Engineer: The target is a GmrSD restriction endonucleases N-terminal domain-containing protein from Oscillatoriophycideae.

Its sequence is: MTNTKGVKLELLPNTEQARYPFDTIETMLDSKQGDTKKYLLNPEYQRRKRWDDIRKSRLIESFILNVPIPPIFLYEVDYSIYEVMDGQQRLTAIYDFYKGRFELKGLEYWRELNGRKYNNLPEQVKRGIDRRYL

The starting minibinder is: MLRALLLRFWRSLKRIAERHGLYMLAVVRERDGEIVVDAIAIDGEFSEEALEAYRRAMAEFVRAYRDALGRPLRSLTLRLIQRPSRRSRRRRR

Predicted starting complex, target first:
């Protein structure tokens, strides 16, 4: 029953090159290869109800508090061109925050940050966020 | 089709990662029935229990692929990449 020919699980050593720091998500989502965006949010995502600012803020709070964030799933549709299959709302929330598109609101744990945009965060908090990974 | 199978597989991988306290980014590519998944675990080590769960999920995907597409998958490689940030965050200070 277990025909495993061509089926392989590999445990690979550390490669620092596989980092996606929080502060590079903006650059990542804006990146292009020629005239084509390298990271595609599929059309169904664009028709879905987007997270409101409270839900976006709670994701940002999780990064600030170093709480594990649900994983992101990418599908390579062509060489170095990716479709985001899972995590579109999370990536958009991070992108919008770095772009200054919303203030944090509805935070339950670090309530002092409510009303703040990325650029208005205390410097210690900014440094903490910038070192987080997806 | 393949997209739905991949999403189902991903949900299994995600569940295993969450259960074992792993943070994960996964990139999948498929070409001519060969599938490679790069799954990057952050802030954790892959326990033997987690590895066995991943092997089981892979076997389930291989069966689902064959059943849905009527032909066997040519290959499936899951590459679990362990980052060292857990060691650097040990209480060494």
């Amino acid at each position: 029953m277990t025909n495993t020919k061509g089926v392989k699980l590999e445990l690979l050593p550390n490669t620092e090159q596989a980092r996606y720091p929080f502060d590079t998500i903006e650059t990542m989502l804006d990146s292009k290869q020629g005239d084509t965006k390298k990271y595609l949010l599929n059309p169904e995502y664009q028709r879905r109800k987007r997270w409101d600012d409270i839900r976006k803020s709670r994701l940002i709070e999780s990064f600030i508090l170093n709480v594990p964030i649900p994983p992101i799933f990418l599908y390579e549709v062509d060489y170095s061109i990716y479709e985001v299959m899972d995590g579109q709302q999370r990536l958009t929330a991070i992108y919008d925050f770095y772009k200054g598109r919303f203030e944090l609101k509805g935070l339950e744990y670090w309530r002092e940050l409510n009303g703040r945009k990325y650029n208005n965060l205390p410097e210690q908090v900014k440094r903490g966020i910038d070192r987080r990974y997806l | 089709m393949l997209r739905a199978l991949l999403l189902r597989f991903w949900r299994s991988l995600k569940r295993i990662a969450e259960r074992h306290g792993l943070y994960m980014l996964a990139v999948v590519r498929e070409r001519d029935g060969e599938i490679v998944v790069d799954a990057i675990a952050i802030d954790g080590e892959f326990s033997e229990e987690a590895l066995e769960a991943y092997r089981r999920a892979m076997a389930e995907f291989v069966r689902a692929y064959r059943d849905a597409l009527g032909r066997p998958l040519r290959s499936l490689t899951l590459r679990l990449i362990q980052r060292p940030s857990r060691r650097s965050r040990r209480r060494r200070r």

Analyst: All the structures and outcomes here are computed predictions, and none is an experimental measurement.

Engineer: The first candidate has L80→F, in the binder's third strand. How does it fare?

Analyst: It is predicted to bind about as tightly as the start. L80 lies against the target's L9 and makes backbone hydrogen bonds with target E10 and L12. Phenylalanine keeps these and also reaches target L11, but the extra contact brings no clear gain. The start remains the parent sequence.

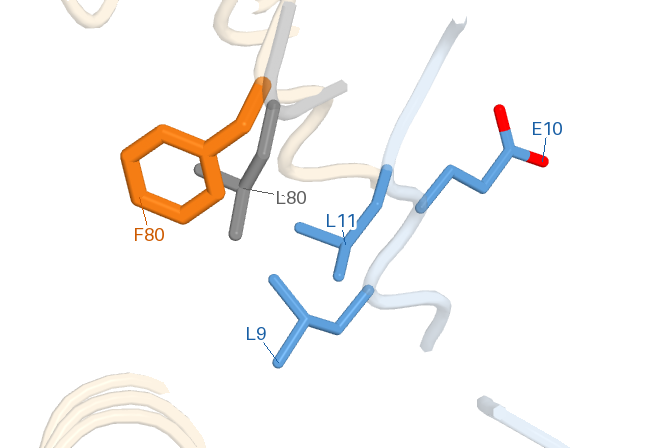
Binder edit L80→F beside target L9, E10 and L11, with the old side chain in gray, the new one in orange and target residues in blue. Throughout, dashed lines are the polar contacts of just the one model drawn; the text counts only contacts that most of the models share.

Engineer: What about V28→W, in the binder's first strand?

Analyst: That is predicted to destabilize the complex, so it is dropped. Like valine, tryptophan touches the target's F73 and Y75 and keeps backbone bonds to target L74 and E76. The bulky ring may crowd this junction between strands. Binder K14 also ends up near target R90, a possible source of charge repulsion.

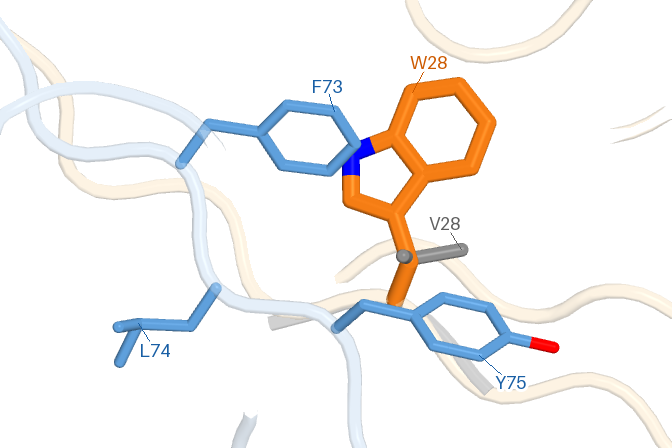
Binder edit V28→W with target F73, L74 and Y75.

Engineer: And R31→W together with I40→V?

Analyst: The calculation has no real preference, and neither edit is kept. Binder R31, in the first strand, only brushes the target's E76, D78 and Y79, and tryptophan finds no lasting partner. In the second strand, I40 has no consistent target contact, while valine just grazes target Y20.

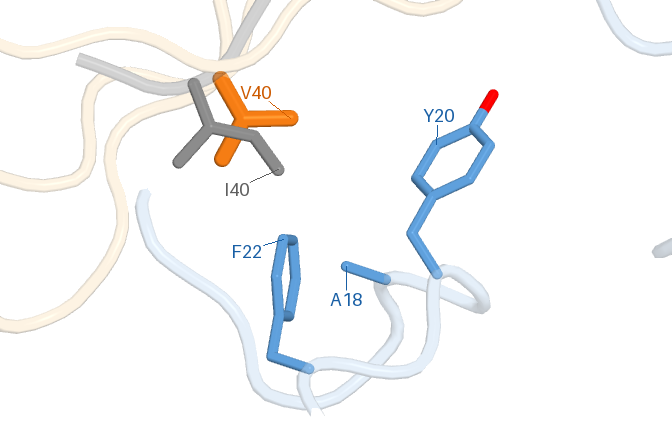
Binder edit I40→V near target A18, Y20 and F22.

Engineer: Suppose K14→N, in the binder's first helix, comes with V28→A.

Analyst: This candidate is predicted to bind more tightly and becomes the parent sequence. Asparagine stays against the target's P71 but gives up lysine's salt bridge to target D86. Alanine loses target Y75 while retaining F73 and the backbone bonds. Binder L25 trades target L74 for L134, and binder M24 loses its backbone bond to target I72. A smaller residue at 28 might let the strands settle more comfortably, but neither edit can be credited alone.

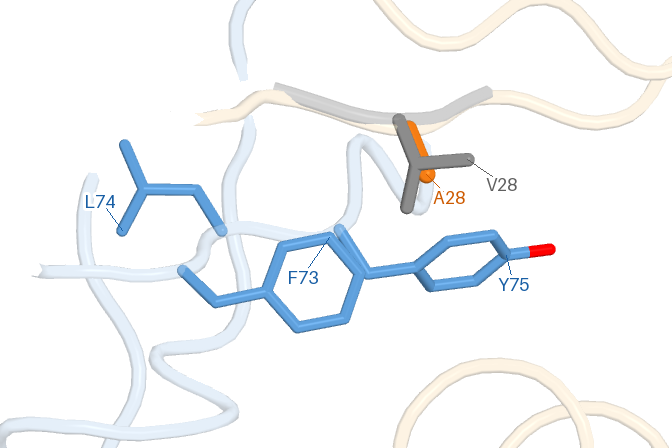
Binder edit V28→A with target F73, L74 and Y75.

Engineer: What does V27→N do next door?

Analyst: Predicted binding is essentially unchanged, so valine stays. Both side chains rest against the target's L74 and Y82. This first-strand position apparently tolerates a polar group of similar size.

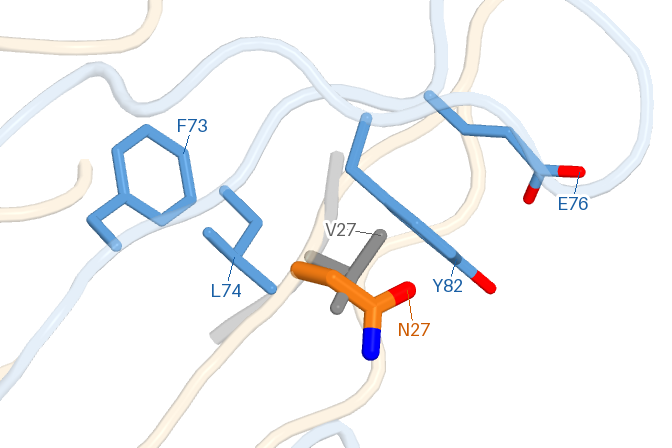
Binder edit V27→N among target F73, L74, E76 and Y82.

Engineer: How about R83→I, in the loop after the binder's third strand?

Analyst: It is expected to neither help nor hurt. Arginine lies along the target's Y20, whereas isoleucine meets target R19. One contact replaces another, and the parent sequence stands.

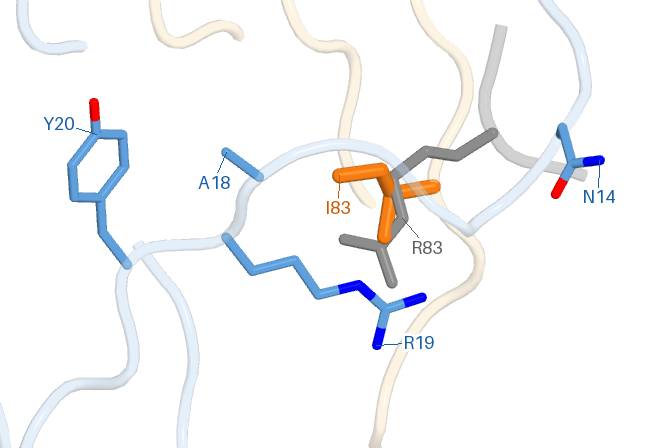
Binder edit R83→I near target N14, A18, R19 and Y20.

Engineer: Does L78→I, within that strand, make a difference?

Analyst: The calculation rates it level with the parent sequence, which keeps leucine. Either isomer touches the target's L9 and forms backbone bonds with target K8 and E10. Those bonds use main-chain atoms, which probably explains why the branching matters little.

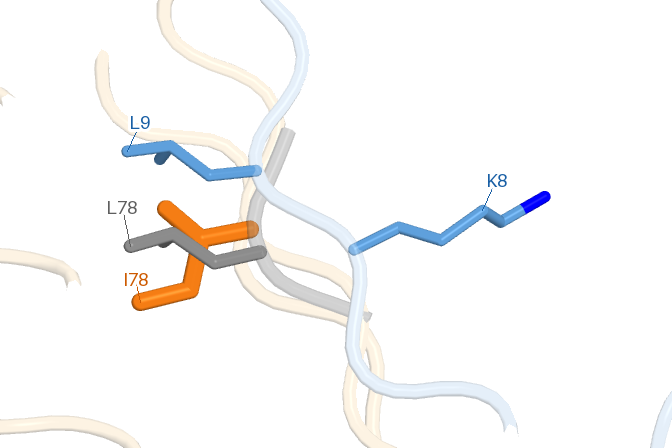
Binder edit L78→I beside target K8 and L9.

Engineer: What happens with A28→Q and E34→N?

Analyst: That is a far poorer predicted binder, and both edits are discarded. Binder A28 sits against the target's F73 within the paired strands, while second-strand E34 has no regular target contact. The candidate cannot be placed reliably on the target, so there are no new contacts to interpret. A long polar side chain may fit badly at 28, though the other edit could contribute.

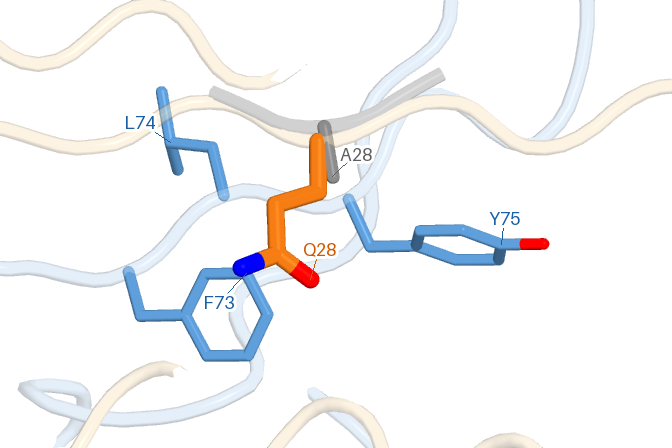
Binder edit A28→Q with target F73, L74 and Y75.

Engineer: And Y54→E, in the binder's second helix?

Analyst: No appreciable change in stability is predicted, and tyrosine remains. It only skims the target's L9, as does glutamate. With so little contact, even replacing an aromatic ring with a charge seems to go unnoticed.

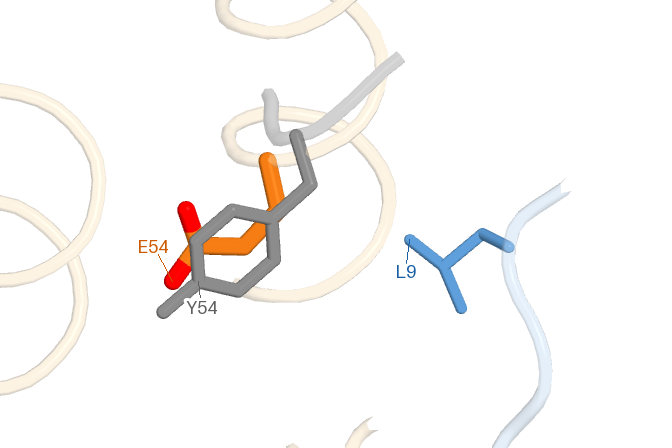
Binder edit Y54→E near target L9.

Engineer: Take Y23→F with A28→G, both in the binder's first strand.

Analyst: The pair is disfavored by the calculation and is not kept. Phenylalanine retains tyrosine's contact with the target's P68 and adds target I69. Glycine preserves the backbone bonds but loses target F73, and binder R3 leaves target Y75. Removing alanine's methyl group may leave a gap and loosen the strand, although losing tyrosine's hydroxyl could also matter.

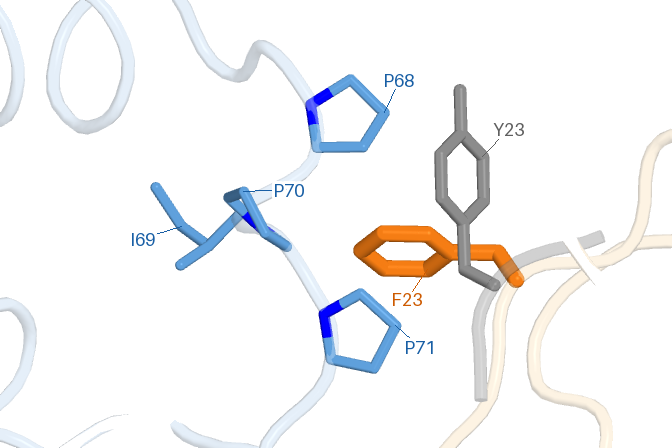
Binder edit Y23→F beside target P68, I69, P70 and P71.

Engineer: How does L80→F behave now that the parent sequence has N14 and A28?

Analyst: Again it is predicted to bind about equally well, and leucine stays. The ring adds the target's L11 to the existing L9 contact, with the backbone bonds intact. In both backgrounds, more hydrophobic bulk here seems to be accommodated without reward.

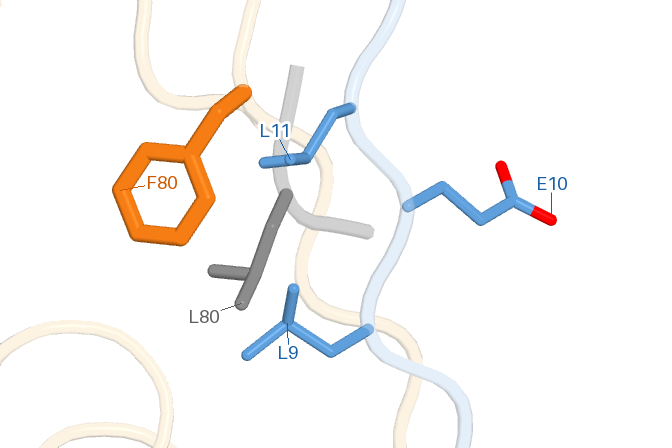
Binder edit L80→F with target L9, E10 and L11.

Engineer: What comes of L25→H, in the binder's first strand?

Analyst: It is predicted to stabilize the complex, and this candidate becomes the parent sequence. Leucine nestles among the target's P71, I72 and L134. Histidine keeps them, adds target F22 and forms a hydrogen bond to the backbone of I72. Binder V27 and I40 gain target P21 and F22, respectively, while binder W10 loses target I72 and binder N14 loses P71. The likely advantage is a compact ring that fits nonpolar surroundings and also satisfies a polar backbone group.

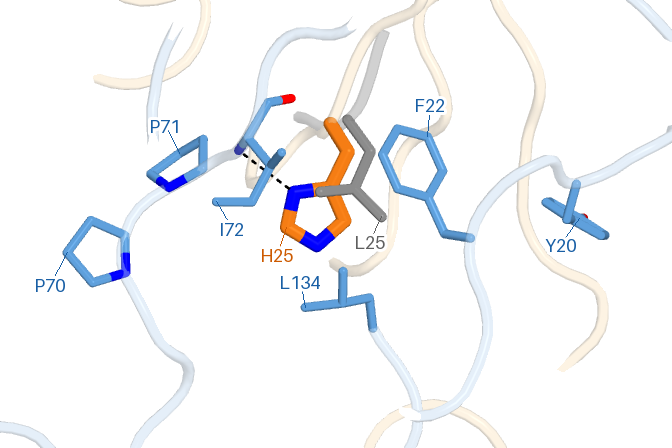
Binder edit L25→H among target Y20, F22, P70, P71, I72 and L134.

Engineer: And R3→F, near the start of the binder's first helix?

Analyst: The predicted affinity hardly moves, so arginine is retained. It lies against the target's Y75 and M85 and forms a salt bridge with target E83. Phenylalanine gives up the bridge, keeps the other partners and gains target Y45. The aromatic contact may offset the lost charge pair.

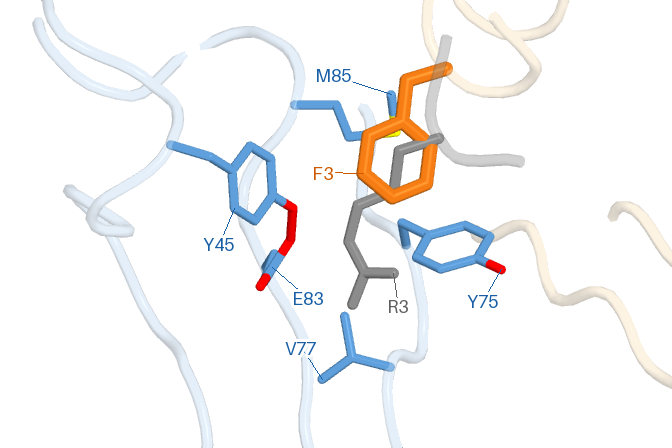
Binder edit R3→F with target Y45, Y75, V77, E83 and M85.

Engineer: What about L6→Y alongside R90→K?

Analyst: The calculation puts this candidate on a par with the parent sequence, and neither edit carries forward. In the binder's first helix, tyrosine covers the target's F73 and Y75 just as leucine does. Binder position 90, in the third helix, has no persistent target contact as either arginine or lysine.

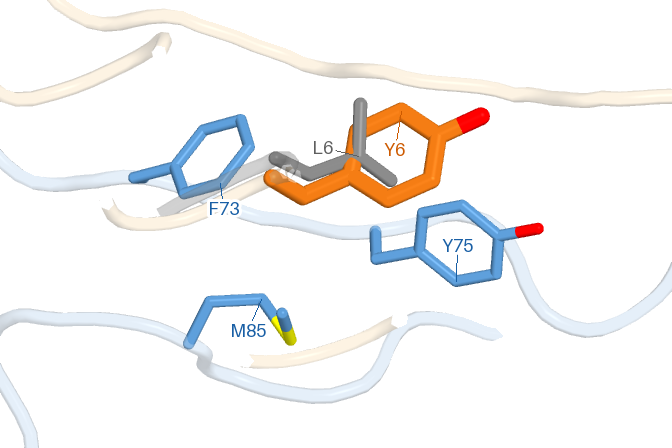
Binder edit L6→Y beside target F73, Y75 and M85.

Engineer: Does R92→F, in the binder's tail, have an effect?

Analyst: None to speak of is predicted, and it is set aside. Neither arginine nor phenylalanine holds on to the target, so the new hydrophobic ring has no regular partner to bury itself against.

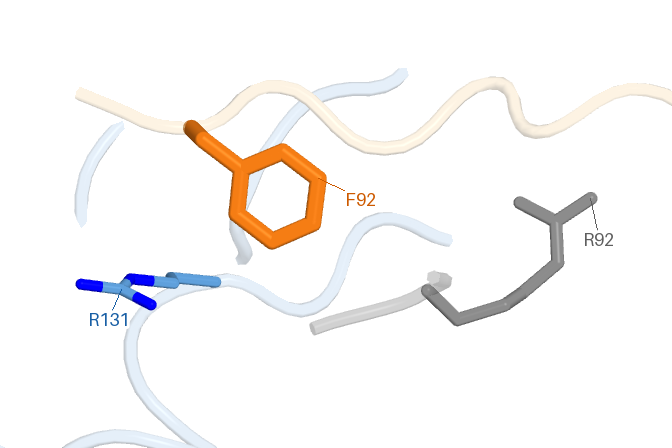
Binder edit R92→F near target R131, with the old binder superimposed on the new pose.

Engineer: How does R31→W fare when paired with R93→L?

Analyst: This is neither a better nor a poorer predicted binder, so both arginines stay. Tryptophan again loses the faint contacts of binder R31 with the target's E76, D78 and Y79. At the binder's very end, neither R93 nor leucine engages the target consistently.

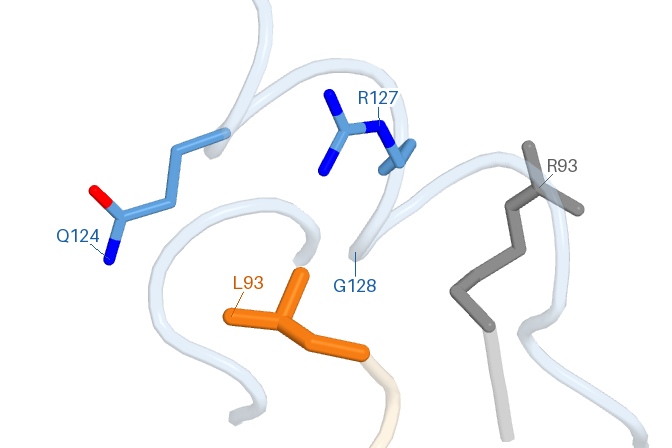
Binder edit R93→L near target Q124, R127 and G128, with the old binder superimposed on the new pose.

Engineer: What does H25→Y do?

Analyst: It is expected to hurt, and histidine is kept. Tyrosine still touches the target's F22 and I72 and gains Y20, but loses P71, L134 and the hydrogen bond to the I72 backbone. Binder I40 also parts from target F22. An aromatic ring alone appears insufficient: tyrosine is longer, and its polar group is probably misplaced for the bond histidine makes.

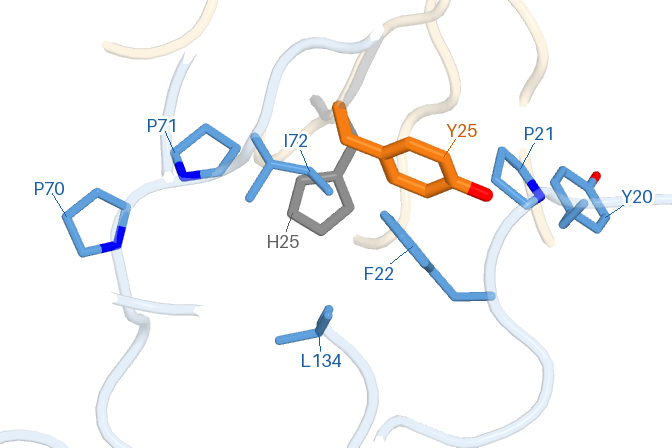
Binder edit H25→Y among target Y20, P21, F22, P70, P71, I72 and L134.

Engineer: And R74→Y with R79→K?

Analyst: Predicted binding stays much the same, as does the parent sequence. Binder position 74, in a loop, only glances off the target's G6 with either side chain. In the third strand, lysine keeps arginine's contact with target L12 but loses E10, which suggests that this side-chain contact is dispensable.

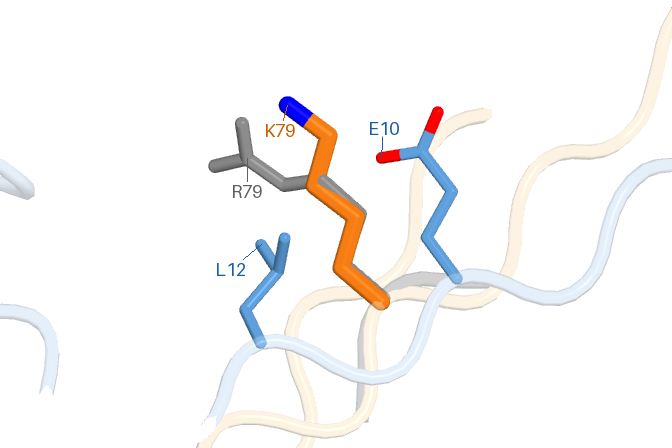
Binder edit R79→K beside target E10 and L12.

Engineer: What about T77→V with L78→Q, both in the binder's third strand?

Analyst: The calculation neither favors nor disfavors them, and they are not adopted. Threonine rests on the target's E10, while valine only brushes target K8 and E10. Glutamine, like leucine and isoleucine, keeps the L9 contact and the backbone bonds to K8 and E10. This again suggests that strand pairing matters more here than side-chain identity.

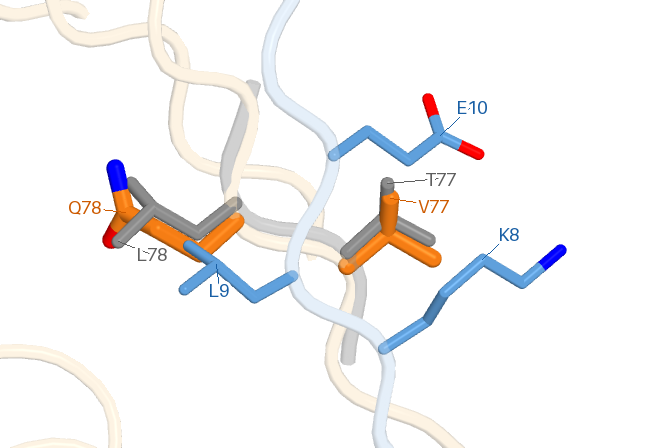
Binder edits L78→Q and T77→V with target K8, L9 and E10.

Engineer: Which design comes out best overall?

Analyst: The one carrying K14→N, L25→H and V28→A. It is predicted to bind far more tightly than the start, and its interface is modelled with confidence.

Its sequence is: MLRALLLRFWRSLNRIAERHGLYMHAVARERDGEIVVDAIAIDGEFSEEALEAYRRAMAEFVRAYRDALGRPLRSLTLRLIQRPSRRSRRRRR

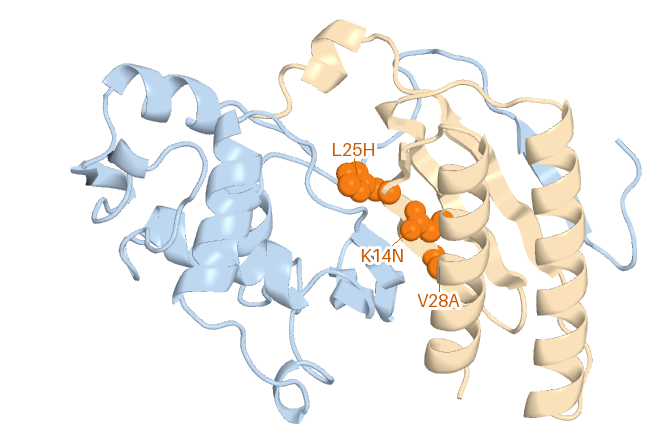
The whole final complex, with the target in pale blue, the binder in pale orange and the side chains that differ from the start as orange spheres.

Engineer: So what does this target want from a binder?

Analyst: The predictions favor a binder that pairs with two target strands. Binder A26 and A28 make backbone bonds with target I72, L74 and E76, while binder L76, L78 and L80 pair along target G6 to L12. Nonpolar contacts surround these bonds. Binder L6, L7 and W10 cover target F73, and binder F46, L51, M58 and L80 gather around target L9 and L11. Binder W10 also hydrogen-bonds to target D86. Many of these residues are never varied, so their importance is inferred from the structure.

The clearest side-chain preferences lie in the binder's first strand. At 25, the calculation favors histidine, which fits among target F22, P71, I72 and L134 and bonds to the backbone, over both leucine and tyrosine. At 28, it points to a small nonpolar residue against target F73. Tryptophan is disfavored there, as are the candidates containing glutamine or glycine, though those two, like alanine, come with a second edit.

Binder positions 3, 27, 78 and 80 tolerate the alternatives tried, and the salt bridges from 3 and 14 appear optional. Hydrophobic residues in the tail bring no predicted gain. Above all, the predictions favor preserving the strand pairing and avoiding oversized side chains at 25 and 28.